# Mutating a minibinder against transcriptional coactivator p15

The target is the transcriptional coactivator p15 (PC4) C-terminal domain-containing protein.

Target sequence: MAEIKYDIIQRIAVLSQRPRGWERQLNLISWNGGEPKYDIRDWSPDGTRMGKGISLSAEELGVLKGILEEMEEITVPEEPDLPEE

Starting binder: RSLRERYERSSKLAGKLEEQYRRNAAEAAAQPGEDDDDPAPGSDGETAREIIELVRRYLRVLRRRLAAQ

The two are predicted to dock like this:
Amino acid sequence: MAEIKYDIIQRIAVLSQRPRGWERQLNLISWNGGEPKYDIRDWSPDGTRMGKGISLSAEELGVLKGILEEMEEITVPEEPDLPEE
Amino acid sequence: RSLRERYERSSKLAGKLEEQYRRNAAEAAAQPGEDDDDPAPGSDGETAREIIELVRRYLRVLRRRLAAQ
């Protein structure tokens, strides 16, 4: 299989801890010399192995940001609201 | 942004994420992981699947709101 080249342009944040010391991270990554993309995936503890994930343009990340903000506002417990009366 | 514009932008995002998820799954199937009993986290596309499910839930909410207008 052809080797995929990447450069981590900016390490942005660790989003969560995963099993065996892996971390789900948000990074700005250039794949094969391309335009940098915001990347979310799991990384090994020493940073040398990566899982499968997603890559987003800045515009797409902005759309996702808006979605997350609205989901926070409209997130309701799955149980139905009880009548308050 | 209007409710319809938010729906259209989010739907486009969902499509792109779904394409990335399908590519990740095809690559995993064509290139079986390590033989060990405990594969690396994220090898099953969990990250993409979780985000797609979030966006799809949002789209269902927006469709209900659009239908109510």

All structures, and all verdicts on whether a mutation strengthens, weakens or maintains binding, are computed rather than measured.

## Round 1: Y58W

Problem: Y58 lies in the binder's second helix. What does tryptophan do there?

Solution: Y58W gives a large predicted loss, so the starting design remains the running best. Both rings lie against target I67, E70 and M71 and hydrogen-bond to E70. Tryptophan also reaches target I74, which loses its contact with binder V61. The larger ring may crowd its neighbor.

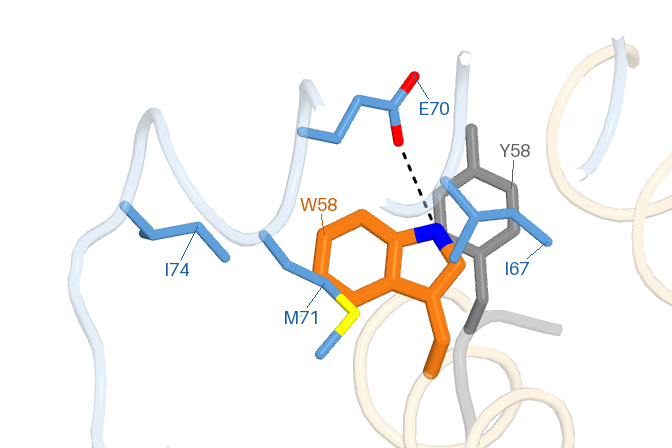
Y58W beside target I67, E70, M71 and I74, with the old side chain gray, the new one orange and target residues blue. Only one of the repeated predictions is pictured each time, with dashes for its possible hydrogen bonds; some don't hold up in repeat predictions, and the text doesn't count them.

## Round 2: S43T

Problem: How does S43T, in the loop between the binder's helices, fare?

Solution: S43T is predicted to be neutral and is not kept. Either residue only grazes target K52, so the added methyl group seems to have little to engage.

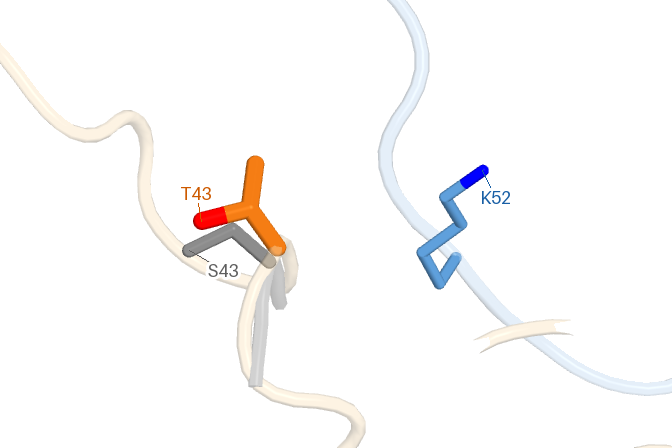
S43T with target K52.

## Round 3: R57F

Problem: What follows when R57F trades a charge for an aromatic ring in the binder's second helix?

Solution: R57F scores about level with the running best, and arginine stays. Both side chains rest on target M71, suggesting that this contact needs no charge. Binder I51 loses contact with target L64, at no evident net cost.

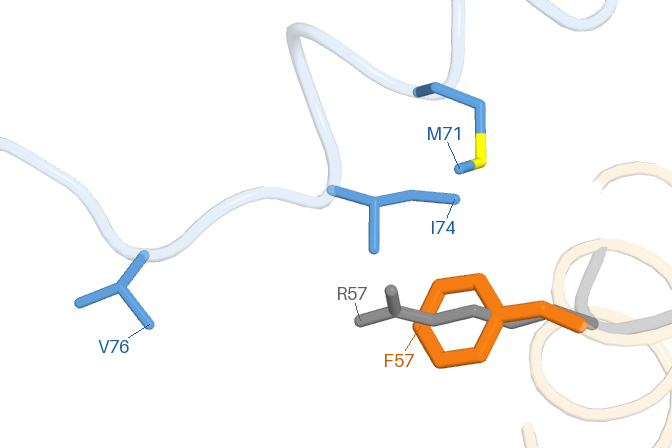
R57F with target M71, I74 and V76.

## Round 4: L13Y

Problem: What is the effect of L13Y in the binder's first helix?

Solution: L13Y is predicted to be strongly deleterious and is dropped. Leucine nestles against target E60, V63 and L64, whereas the tyrosine variant cannot be placed reliably on the target. A bulkier ring with a polar tip probably fits this largely nonpolar patch poorly.

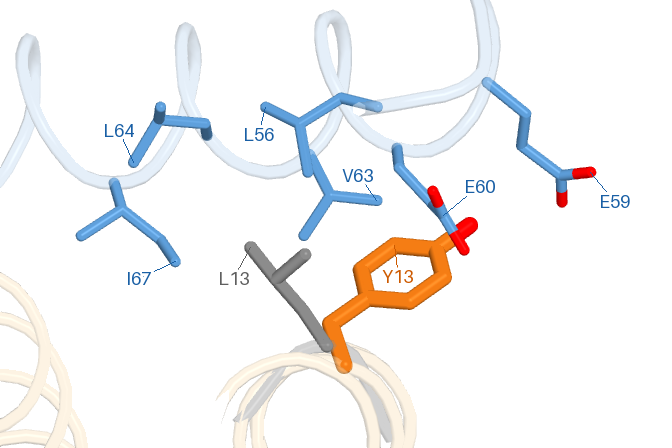
L13Y laid onto the earlier design's pose, with target L56, E59, E60, V63, L64 and I67.

## Round 5: D44Q

Problem: D44Q removes a negative charge from the binder's loop. Does that matter?

Solution: D44Q brings a predicted gain and becomes the running best. Neither residue touches the target consistently, but binder P41 gains contact with target D42. Removing the charge might help the loop settle near that acidic residue, though this explanation is indirect.

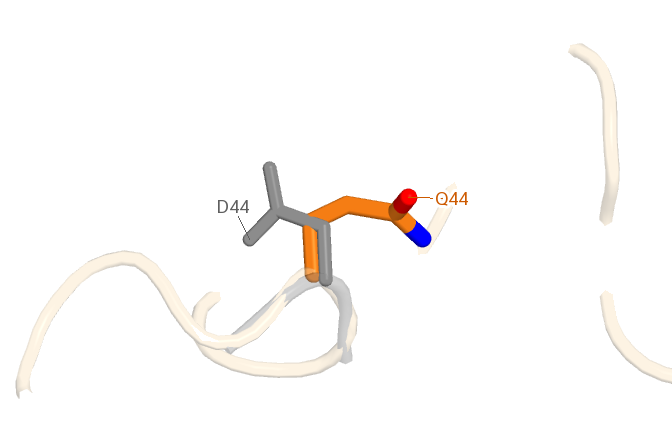
D44Q, with no target residue close enough to draw.

## Round 6: R6K/E8R

Problem: How does R6K/E8R, in the binder's first helix, compare with the running best?

Solution: R6K/E8R scores above it and is carried forward with D44Q. Lysine preserves the packing and salt bridge that binder R6 makes with target E70, while position 8 has no lasting target contact before or after. Binder L54 picks up a contact with target M71, also seen in the starting design. The contacts offer no clear explanation, and neither mutation can be credited alone.

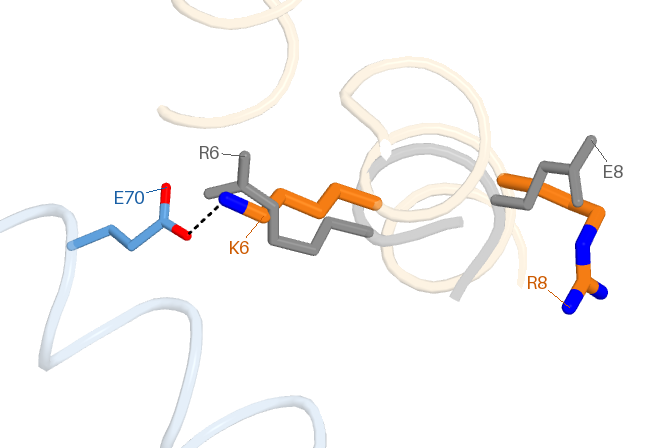
R6K/E8R with target E70.

## Round 7: A40P/S43A

Problem: What do the paired loop mutations A40P/S43A do?

Solution: A40P/S43A is predicted to be deleterious and is set aside. Binder position 40 still lies against target W22, and position 43 still brushes target K52. These contacts do not account for the result, although proline may restrict the loop's shape.

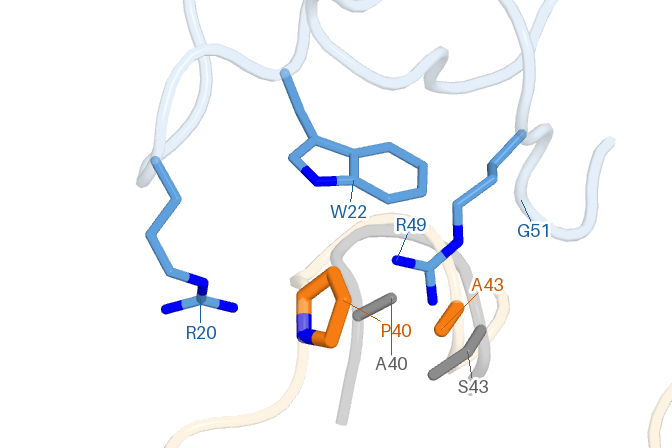
A40P/S43A with target R20, W22, R49 and G51.

## Round 8: A40P

Problem: How does A40P fare alone?

Solution: A40P scores below the running best, so alanine stays. Proline keeps the contact with target W22 and adds target P19, while binder V61 loses target I74. The predicted loss therefore does not require S43A. Proline's constrained backbone may cost more than its extra contact returns.

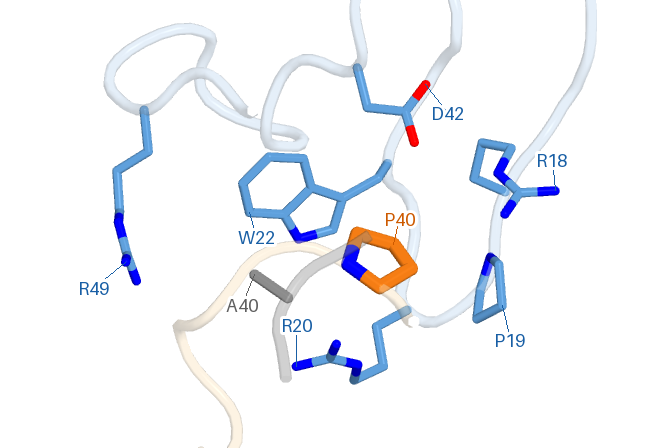
A40P with target R18, P19, R20, W22, D42 and R49.

## Round 9: A40P/T47V

Problem: What happens when A40P is joined by T47V in the binder's second helix?

Solution: A40P/T47V produces a large predicted loss and is discarded. Proline again touches target P19 and W22. Binder T47 contacts target I40 and hydrogen-bonds to target R24; valine touches both but cannot form that bond. The binder's loop also loses the D38 salt bridge to target R20, P41 packing against target D42, and the G42 backbone bond to target K52. Since A40P alone costs less, the threonine hydroxyl probably matters.

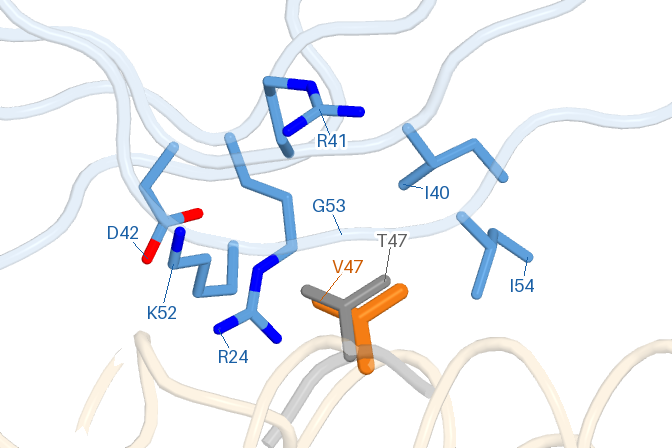
T47V with target R24, I40, R41, D42, K52, G53 and I54.

## Round 10: E34S

Problem: E34S removes another negative charge from the binder's loop. What results?

Solution: E34S is predicted to be neutral, leaving the running best unchanged. Neither residue holds a contact with the target, which may explain the tolerance.

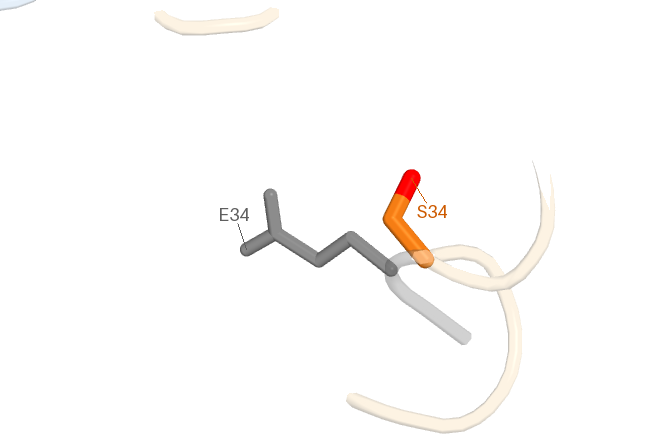
E34S, with no target residue near enough to show.

## Round 11: K6H/G42K

Problem: How does the binder respond to K6H in its first helix and G42K in its loop?

Solution: K6H/G42K scores far below the running best and is rejected. Binder K6 forms a salt bridge with target E70, and the backbone of binder G42 hydrogen-bonds to target D42 and K52. The variant has no dependable modelled position. Mostly uncharged histidine could weaken the bridge, and lysine could distort the loop, but their effects cannot be separated.

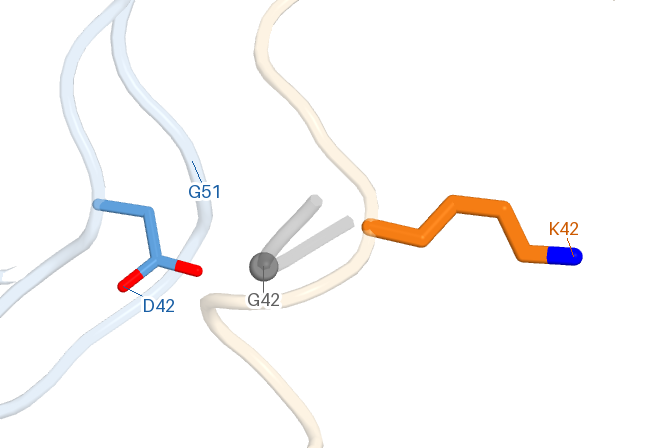
G42K laid onto the earlier design's pose, with target D42 and G51.

## Round 12: P39L/E50Q

Problem: What comes of pairing P39L in the binder's loop with E50Q in its second helix?

Solution: P39L/E50Q gives a predicted loss and is not kept. Position 39 retains its backbone hydrogen bond to target R20, but position 50 exchanges a salt bridge with target R24 for a hydrogen bond. Binder D38 loses its bridge to target R20, while binder P41 and E46 gain contacts with target R18. The lost charge pairs may outweigh these gains, though neither mutation is isolated.

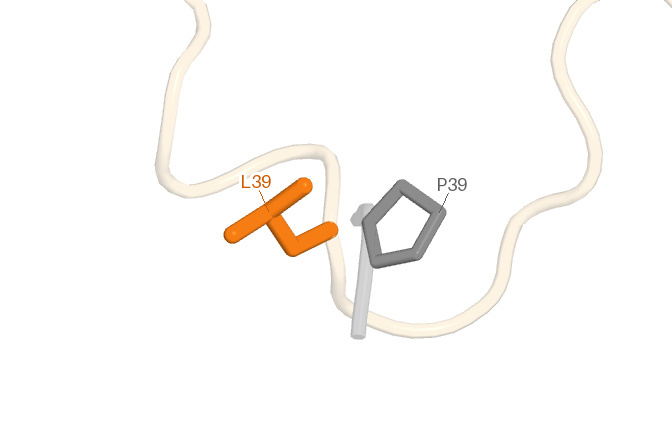
P39L, with no target residue within drawing range.

## Round 13: G42N

Problem: G42N gives a loop glycine a polar side chain. How does it score?

Solution: G42N scores below the running best, and glycine stays. Its backbone hydrogen bonds to target D42 and K52 give way to glancing contacts with those residues and target R24. Binder P41 also loses target D42, although binder D36 gains a salt bridge with target R49. Glycine probably permits a close backbone approach that a side chain hinders, which would also fit the G42K variant.

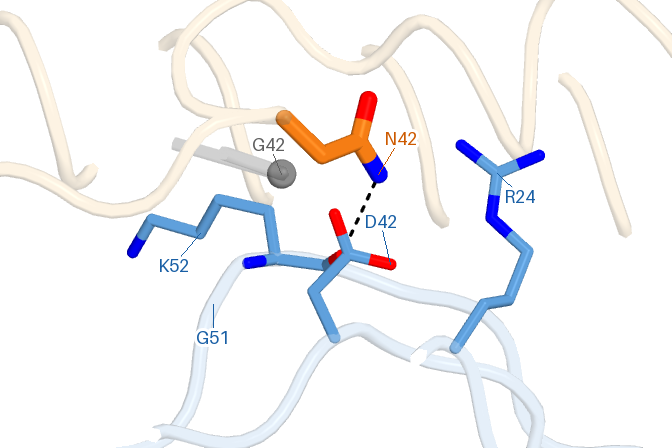
G42N with target R24, D42, G51 and K52.

## Round 14: P41S/E46R

Problem: What do P41S in the binder's loop and E46R in its second helix do together?

Solution: P41S/E46R is predicted to be strongly deleterious and is dropped. Serine gives up proline's packing against target P19, W22 and D42. Binder E46 only skims target R24, whereas arginine puts a positive charge near target R18. The binder shifts: its Q44 meets target D42 and G51, but its loop loses bonds to target R20 and D42. Lost packing and charge repulsion may both contribute.

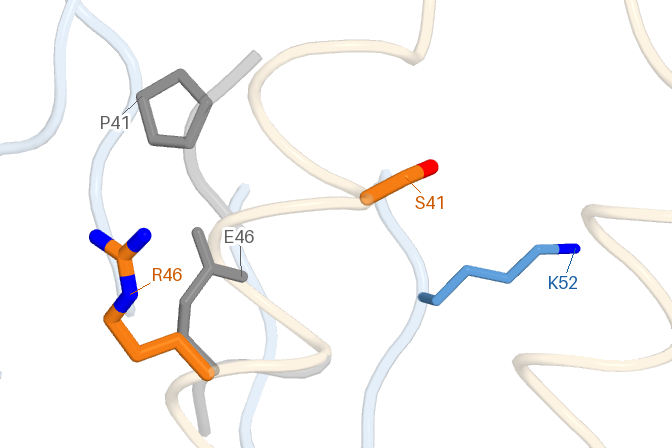
P41S/E46R with target K52, the old binder laid onto the new pose.

## Round 15: K6Q/L13N

Problem: K6Q/L13N places two amide side chains on the binder's first helix. What is the outcome?

Solution: K6Q/L13N brings a large predicted loss and is discarded. No trustworthy placement emerges for this variant. Glutamine cannot reproduce lysine's salt bridge with target E70, and asparagine is a polar substitute for leucine against target E60, V63 and L64. Together with L13Y, this suggests that position 13 prefers a leucine-like residue, though K6Q may share responsibility.

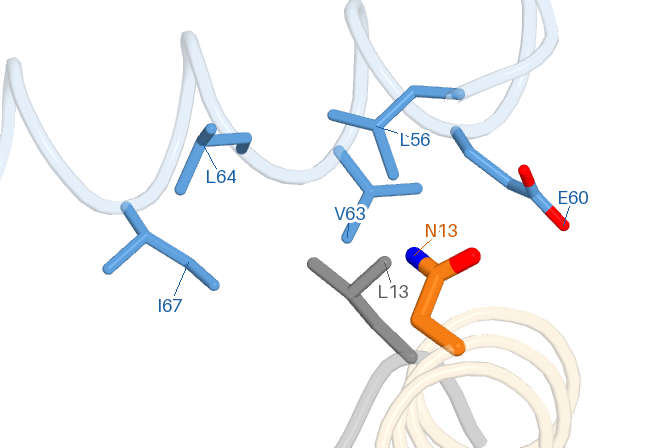
L13N laid onto the earlier design's pose, with target L56, E60, V63, L64 and I67.

## Round 16: P41I

Problem: How does P41I, a nonpolar exchange in the binder's loop, fare?

Solution: P41I is predicted to be deleterious, so proline stays. Of target P19, W22 and D42, isoleucine contacts only W22. Binder P39 and G42 lose their backbone hydrogen bonds to the target, while binder D38 gains a salt bridge with target R49. Proline's ring seems both to fit this surface and to position the neighboring backbone.

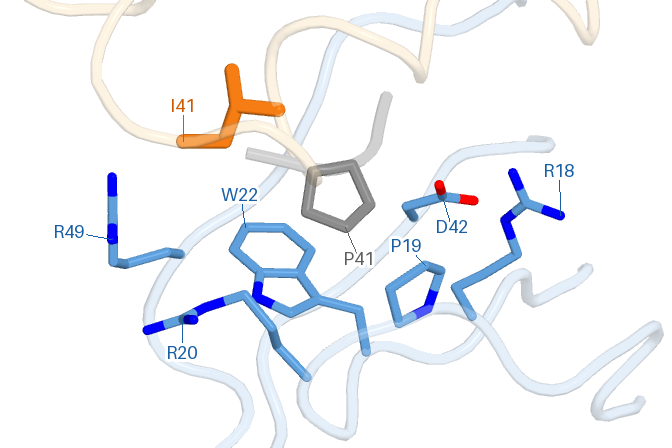
P41I with target R18, P19, R20, W22, D42 and R49.

## Round 17: V61R

Problem: What happens when V61R adds a charge to the binder's second helix?

Solution: V61R is predicted to be neutral and is not adopted. Both residues lean on target I74, so arginine's hydrocarbon stem may stand in for valine.

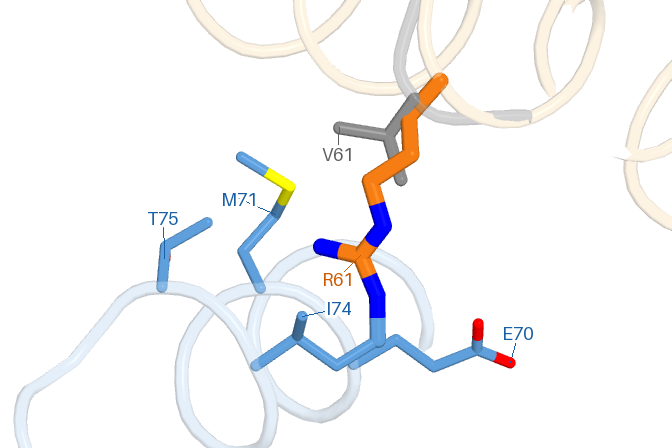
V61R with target E70, M71, I74 and T75.

## The final design: R6K/E8R/D44Q

The overall best carries R6K/E8R/D44Q. It scores above the starting design, and its interface is predicted with confidence.

Final binder: RSLREKYRRSSKLAGKLEEQYRRNAAEAAAQPGEDDDDPAPGSQGETAREIIELVRRYLRVLRRRLAAQ

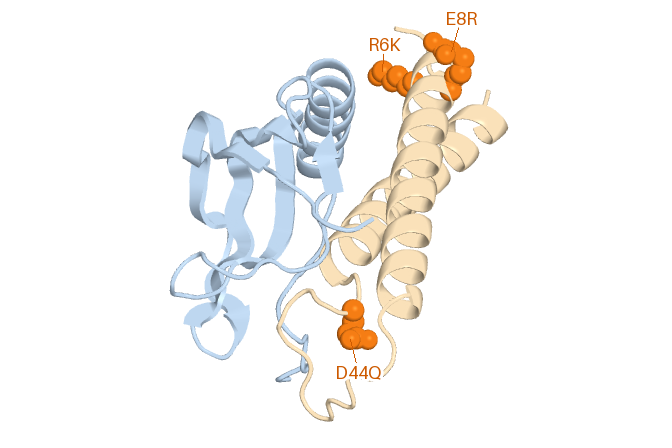
The whole final complex, with the target pale blue, the binder pale orange and side chains that differ from the start as orange spheres.

## What this target wants from a binder

The predictions favor nonpolar packing from both helices. Binder L13 meets target V63 and L64, and binder Y58 meets target I67, E70 and M71; the larger side chains tried at these positions fare much worse. Binder L17, I51, L54 and V55 add hydrophobic contacts but are untested.

Around that core, the predictions favor matched polar groups: a hydroxyl at binder position 47 and an acid at 50 for target R24, and a positive residue at binder position 6 for target E70. These preferences are inferred from paired mutations, as is the caution against arginine at binder position 46, near target R18.

In the binder's loop, the predictions favor A40 and P41 against target W22, and G42 for backbone bonds to target D42 and K52. Binder positions 34, 43, 57 and 61 tolerate the single mutations tried, and glutamine is preferred to aspartate at 44 without steadily touching the target. The changes to avoid are proline at binder position 40, replacing P41 or G42, and extra bulk at 13 or 58.